# Mutating a minibinder against avian transthyretin

The starting design was a 65-residue, three-helix minibinder modelled against transthyretin isoform X1 from Neognathae. Structures and effects on binding alike came from prediction, and none was measured.

Target: MASKQISTILMQAKNRAKARIPLPEGSFIPAKQATDAELGNGKSRPIFNPAFKQDSADSKHPLIIKILDSVQGSPASNVPVKLYKEGSDGSWDLLNTIQTNANGELRDLITKEKFVAGIYKIELDTATYWKRMGLNPFHHHADVVFPANDAGFRHYTIAVLLSPFSYTTTAVVTEPVE

Starting design: QSLEYYYRLVRGYLRFLGLEKDAEEVFKEIAKWAREGEYGLSYMEWLILVVEEIRKEAIKKLISQ

Predicted structure:
């Protein structure tokens, strides 16, 4: 007997099939899938984020990275990560080099005081990780490039689900509470 | 991407979710849907859809930790 969560997942997959938008094997999914791409937020888009509320007991860390090894279903530990900020000349200035901890996390990439407005790049050395795990990855590395703090100071949690031939990244952006 | 690749992803995601014991049931349901010709999807097409739904749950858990 499947758990309730599995039954829900299976029902959701059938609901997507019922909508008659089958996924091509291994290829791009049309933008009309039930992603948030459809609901043009022209009117009021009050609350996408708050439901899962910042679970953060971590008001001191403005930039958090969490990496999952999707093959093992466990934290991706010891992934080498470099943090860059775009300089005024358009080049990348290296700010930090660190590895994910045993929980597959990085919380100390940058301090609040140094986290000024700008464009940042997080470079994950995913090939080193996969080769250490005995697998041949497709990507040489994975980049997450994002603007930060343009409309005031924010907290960023960037999740990366890492697989040998794909990676998925999602960001949760919150306003810090005093 | 081979069928085995997606099987490994399903198991990995379910392991992260604490649902690894349900992996065989997931594969059985997908096989049933493909055999019955539901919505005209092949086994691989069903598997990819299911992987995507499981991945959404894994993302939610990873963020909330």
């Amino acid at each position: 007997m499947a758990s309730k969560q599995i039954s829900t997942i299976l029902m959701q997959a059938k609901n997507r099939a019922k909508a008659r938008i089958p996924l091509p094997e291994g290829s791009f999914i049309p933008a009309k899938q039930a992603t948030d791409a459809e609901l043009g937020n022209g009117k009021s888009r009050p609350i996408f984020n708050p439901a899962f509320k910042q679970d953060s007991a971590d008001s001191k860390h403005p930039l958090i990275i969490k990496i999952l090894d999707s093959v093992q279903g466990s934290p991706a530990s010891n992934v080498p990560v470099k943090l860059y900020k775009e300089g005024s000349d358009g080049s990348w200035d290296l700010l930090n080099t660190i590895q994910t901890n045993a929980n597959g996390e990085l919380r100390d990439l940058i301090t609040k005081e140094k986290f000024v407005a700008g464009i940042y790049k997080i470079e994950l050395d995913t090939a080193t990780y996969w080769k250490r795990m005995g697998l041949n990855p497709f990507h040489h590395h994975a980049d997450v490039v994002f603007p930060a703090n343009d409309a005031g100071f924010r907290h960023y949690t960037i999740a990366v689900l890492l697989s040998p031939f794909s990676y998925t990244t999602t960001a949760v952006v919150t306003e810090p509470v005093e | 991407q081979s069928l085995e690749y997606y099987y490994r992803l399903v198991r990995g995601y379910l392991r992260f979710l604490g649902l690894e014991k349900d992996a065989e049931e997931v594969f059985k349901e997908i096989a049933k849907w493909a055999r019955e010709g539901e919505y005209g999807l092949s086994y691989m097409e069903w598997l990819i859809l299911v992987v995507e739904e499981i991945r959404k749950e894994a993302i939610k858990k990873l963020i909330s930790q």

The binder gripped two target surfaces. Its second and third helices, with the loop between them, lay along the target's N-terminal helix from Ser3 to Lys18. Its first helix and the end of its third covered a sheet containing target Lys66, Leu68, Ala159, Leu161, Thr168, Thr170 and Val172, and reached the neighboring loops.

## Round 1: I63T

Binder Ile63, near the end of helix 3, packed against target Ala159 and Val172, and its backbone hydrogen-bonded to Lys66. In silico, I63T lowered affinity. Threonine kept only the Val172 contact, and binder Leu62 lost its own bond to Lys66 and its packing on Leu68. A smaller, more polar side chain probably anchored the helix end less well.

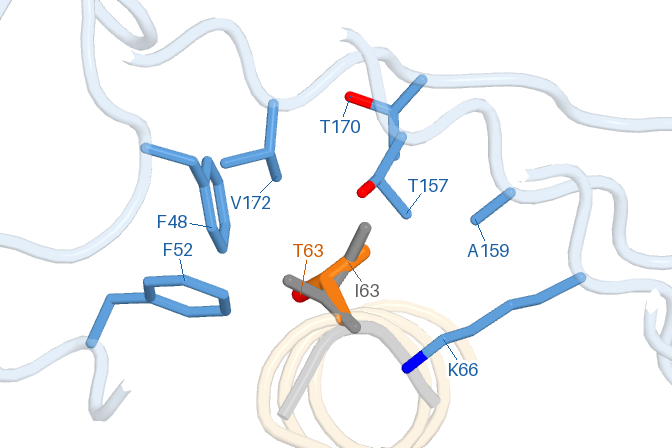
I63T near target Lys66, Ala159 and Val172, with the old side chain in gray, the new one in orange and target residues in blue. The close-ups each come from a single predicted structure, whose polar contacts are dashed; the description keeps to bonds found in a majority of the models.

## Round 2: Y13N + D22Y + E57A

Binder Tyr13 lay against target Leu68, Ser70 and Leu161 and hydrogen-bonded to Ser70. Asp22 bonded to target Ser3 and touched Ile6, while Glu57 rested on target Ile9. The combination seemed to hurt predicted binding. Asn13 and Ala57 only grazed the target, and Tyr22 covered Ala2, Ser3 and Ile6 without the hydrogen bond. Lost packing may have been responsible, but no single mutation could be blamed.

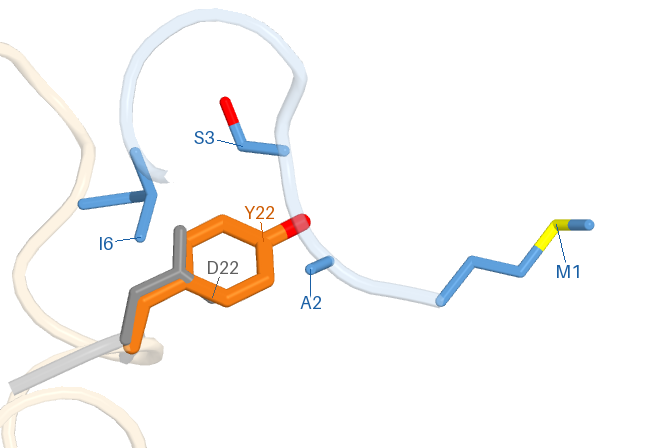
D22Y beside target Ala2, Ser3 and Ile6.

## Round 3: I63E

This mutation put a charge in place of Ile63, which contacted target Lys66, Ala159 and Val172. Of the two designs, the best so far was the better predicted binder by a wide margin. Glu63 touched only Val172. A carboxylate is costly to shield from water and probably suited this nonpolar patch poorly.

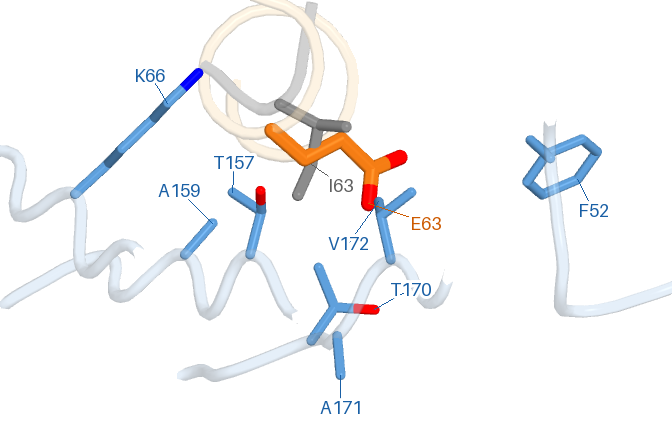
I63E near target Lys66, Ala159, Thr170 and Val172.

## Round 4: R8F + Y13R + R55I

Binder Arg8 was marginal to the interface, Tyr13 covered target Leu68, Ser70 and Leu161, and Arg55 lay on Leu161 and Thr168. In silico, the three mutations sharply lowered affinity. Phe8 remained marginal. Arg13 kept Ser70 and bonded to target Ser163 but left both leucines, while Ile55 touched only Leu161. A charge introduced near the leucines was one possible, unisolated cause.

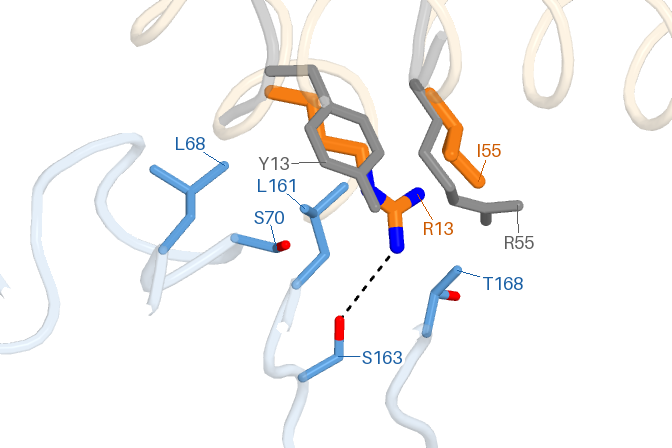
Y13R and R55I near target Leu68, Ser70, Leu161, Ser163 and Thr168.

## Round 5: I59M

Binder Ile59, in helix 3, packed on target Leu161 and Thr170. The I59M change seemed to help predicted binding and was carried forward in the new best design so far. Methionine retained both contacts and added Ala159, Thr168 and Thr169, although binder Ile63 lost touch with Ala159. The longer, unbranched side chain probably spread across the sheet more fully.

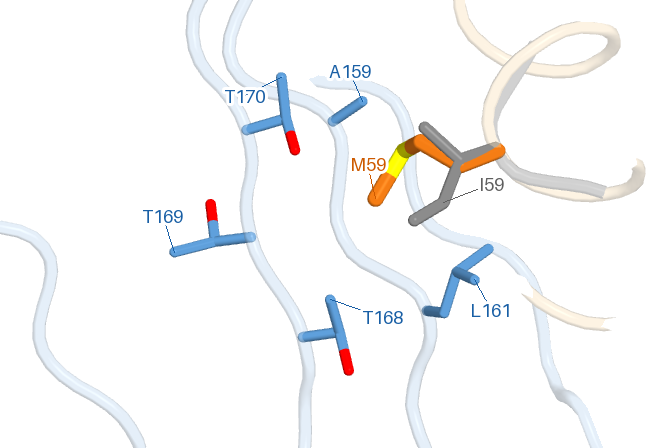
I59M against target Ala159, Leu161, Thr168, Thr169 and Thr170.

## Round 6: Y13N

Binder Tyr13, with its hydrogen bond to target Ser70 and packing on Leu68 and Leu161, was now mutated alone. Neither the variant nor the best design so far was clearly the better predicted binder. Asn13 gave up these interactions and merely brushed Leu68 and Ser70. The ring evidently contributed less than its contacts suggested.

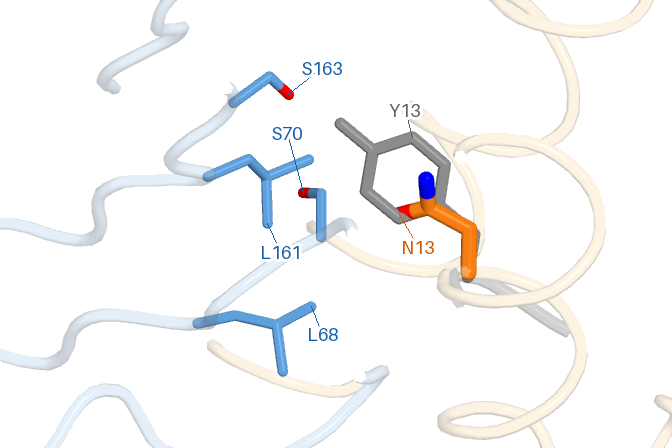
Y13N near target Leu68, Ser70 and Leu161.

## Round 7: Y6W + L19I + L49I

Binder Tyr6 scarcely reached the target, Leu19 touched target Gln5 and Ile6, and Leu49 touched Ala17. In silico, the combination left affinity about the same, and it was not kept. Trp6 made no stable contact, Ile19 lost Ile6, and Ile49 added Ala13 and Arg16. Small gains and losses along the target helix may have cancelled.

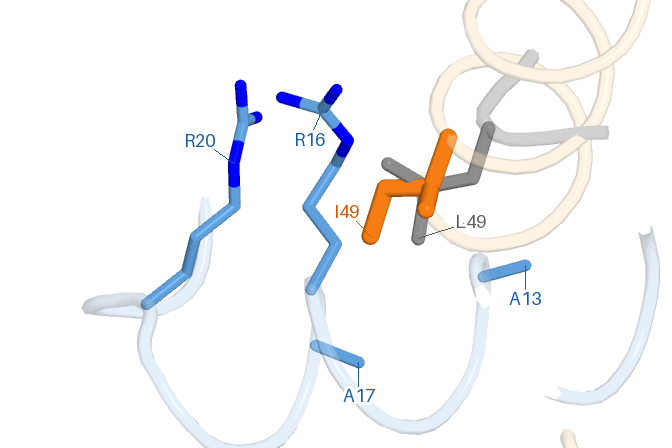
L49I beside target Ala13, Arg16, Ala17 and Arg20.

## Round 8: D22Y

Binder Asp22, in helix 2, hydrogen-bonded to target Ser3 and touched Ile6. On its own, D22Y seemed to do nothing for predicted binding and was not retained. The ring lay over Ala2, Ser3 and Ile6, plausibly making up in packing for the lost bond.

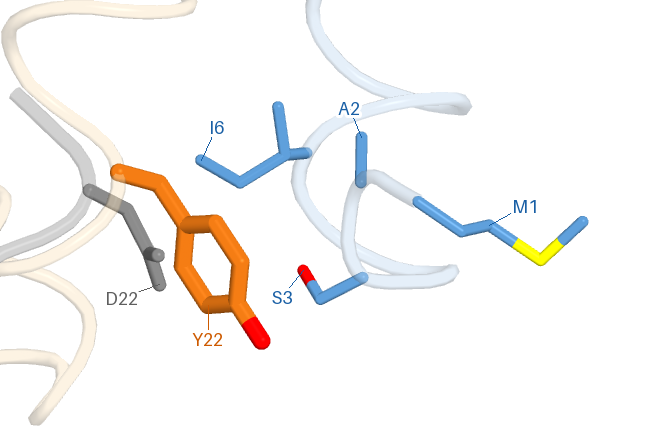
D22Y with target Met1, Ala2, Ser3 and Ile6.

## Round 9: E57F

Binder Glu57, in helix 3, rested against target Ile9. Between E57F and the best design so far, the prediction strongly favored the latter. Phenylalanine touched target Gln5 and Ile9, but the binder shifted: its Tyr5 lost both packing and a hydrogen bond to target Phe165, and its Tyr13 left Leu68. The rigid ring may have disturbed the simultaneous fit to both surfaces.

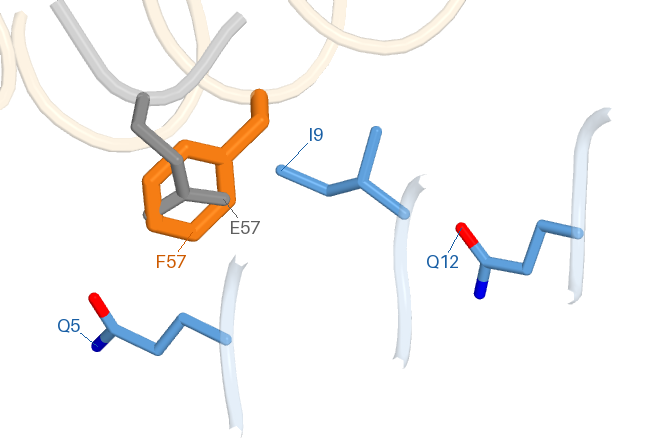
E57F near target Gln5, Ile9 and Gln12.

## Round 10: R15E + R55Q + K60N

Binder Arg15 hydrogen-bonded to the backbone of target Val71 and Gln72, Arg55 touched Leu161, and Lys60 had no lasting contact. In silico, these mutations hardly altered affinity, and they were dropped. Glu15 lost the bonds and touched target Gly73, Gln55 kept Leu161, and Asn60 stayed clear. None of the three positive charges appeared essential.

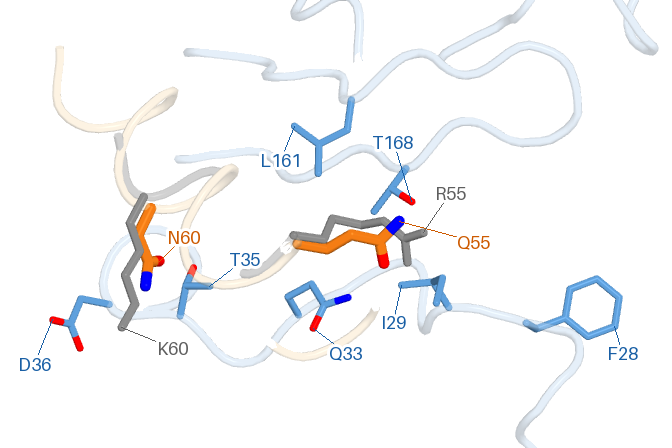
R55Q and K60N, with target residues including Phe28, Leu161 and Thr168.

## Round 11: I63E

I63E was repeated with Met59 present, where binder Ile63 packed on target Thr170 and Val172 and bonded through its backbone to Lys66. The change again seemed to hurt predicted binding badly. Only the Val172 contact survived, suggesting that the added packing from Met59 could not offset a charge here.

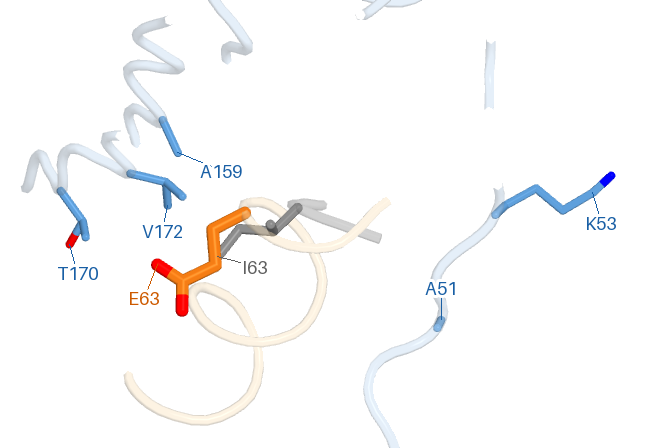
I63E near target Ala159, Thr170 and Val172.

## Round 12: Y39W + K56H + I63D

Binder Tyr39, in a loop, covered target Ala17 and Lys18. Lys56 sat near the like charge of target Arg16, and Ile63 held Lys66, Thr170 and Val172. Of the two designs, the best so far was by far the stronger predicted binder. The variant could not be placed reliably, so its contacts were unknown. Asp63 was a natural suspect given the glutamate results, but the other mutations could have contributed.

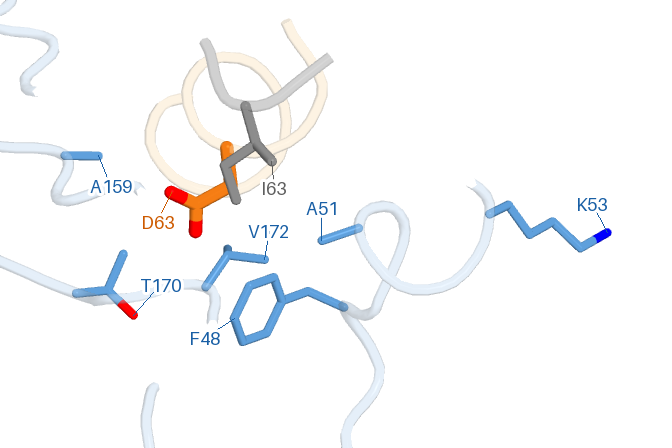
I63D with target Ala159, Thr170 and Val172.

## Round 13: R55K

Binder Arg55, in helix 3, lay against target Leu161. In silico, R55K left affinity essentially unchanged and was not adopted. Lysine kept that contact, as its similar aliphatic stem would allow, and added a hydrogen bond to target Thr168 that brought no evident benefit.

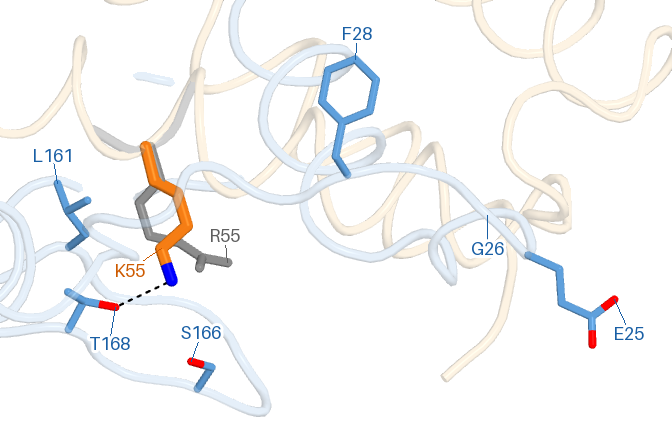
R55K near target Leu161, Ser166 and Thr168.

## Round 14: L62I

Binder Leu62 packed on target Lys66, Leu68 and Ala159 and made a backbone bond to Lys66. The L62I change seemed to have little effect on predicted binding, so leucine stayed. Isoleucine traded Ala159 for Ile67 and Leu161, while binder residues 62 and 63 both lost their bonds to Lys66. Comparable hydrophobic coverage probably mattered more than those bonds.

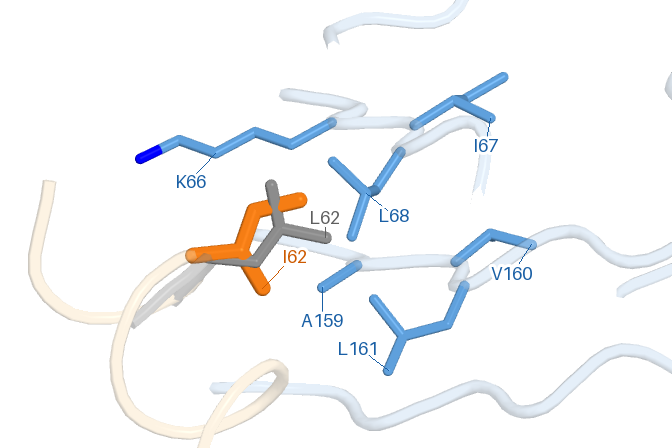
L62I among target Lys66, Ile67, Leu68, Ala159 and Leu161.

## Round 15: L17F

Binder Leu17, at the end of helix 1, only skimmed target Gln5. The best design so far was a better predicted binder than L17F. Phenylalanine packed on Gln5, while binder Asp22 lost its bond to target Ser3. Since D22Y had shed that bond harmlessly, the contacts did not explain the decline.

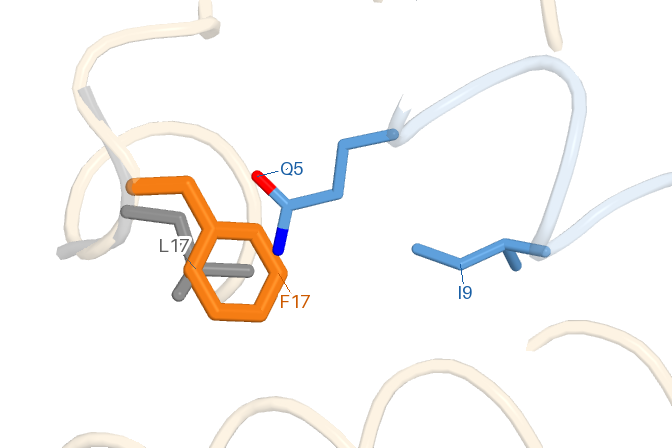
L17F near target Gln5 and Ile9.

## Round 16: Y13N + D22Y + R55E

Binder Tyr13 contacted target Leu68, Ser70 and Leu161, Asp22 contacted Ser3 and Ile6, and Arg55 contacted Leu161. In silico, the combination raised affinity, and all three mutations were kept. Asn13 made little contact, Tyr22 packed on target Ala2 and Ile6, Glu55 stayed on Leu161, and binder Leu9 gained target Ser163. Y13N and D22Y had each been neutral, pointing to R55E or a joint effect. R55E was never tried alone, and no new salt bridge explained the gain.

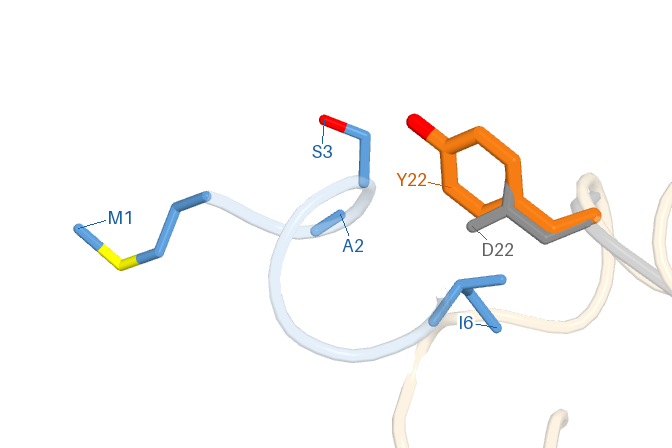
D22Y near target Ala2, Ser3 and Ile6.

## Final design

The best design overall carried Y13N + D22Y + R55E + I59M. Its interface was modelled with confidence, and its predicted binding was far better than that of the start.

Final sequence: QSLEYYYRLVRGNLRFLGLEKYAEEVFKEIAKWAREGEYGLSYMEWLILVVEEIEKEAMKKLISQ

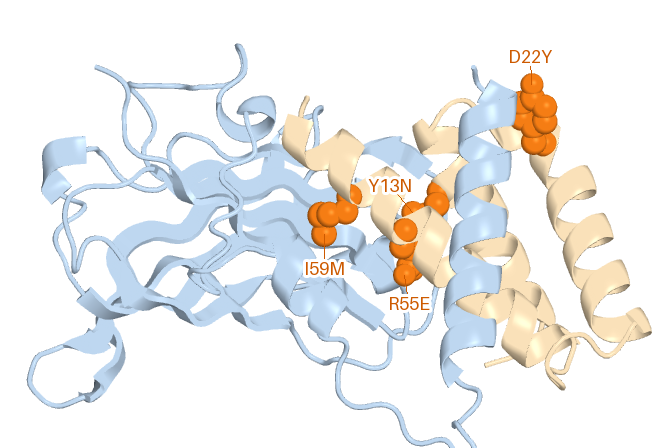
The final complex, with the target in pale blue, the binder in pale orange and the mutated side chains as orange spheres.

## What the predictions favor

On the target's sheet, the predictions favored hydrophobic side chains at the end of binder helix 3: methionine at 59 across Ala159, Leu161 and Thr168 to Thr170, leucine or isoleucine at 62 on Leu68, and isoleucine at 63 on Val172.

Other contacts persisted without being tested individually. Binder Tyr5 and Phe16 held the target loops at Phe165 and Gly73. Binder Val26, Trp33, Trp46, Val50 and Ile54 covered the target helix, flanked by salt bridges from Glu38 to target Lys14 and from Glu52 and Glu53 to target Arg16.

Binder position 13 tolerated asparagine, 22 tolerated tyrosine, and 55 accepted several long polar side chains, with glutamate in the best combination. The predictions disfavored threonine and especially acidic residues at 63, and phenylalanine at 17 or 57, where touching more of the target helix came with weaker modelled binding.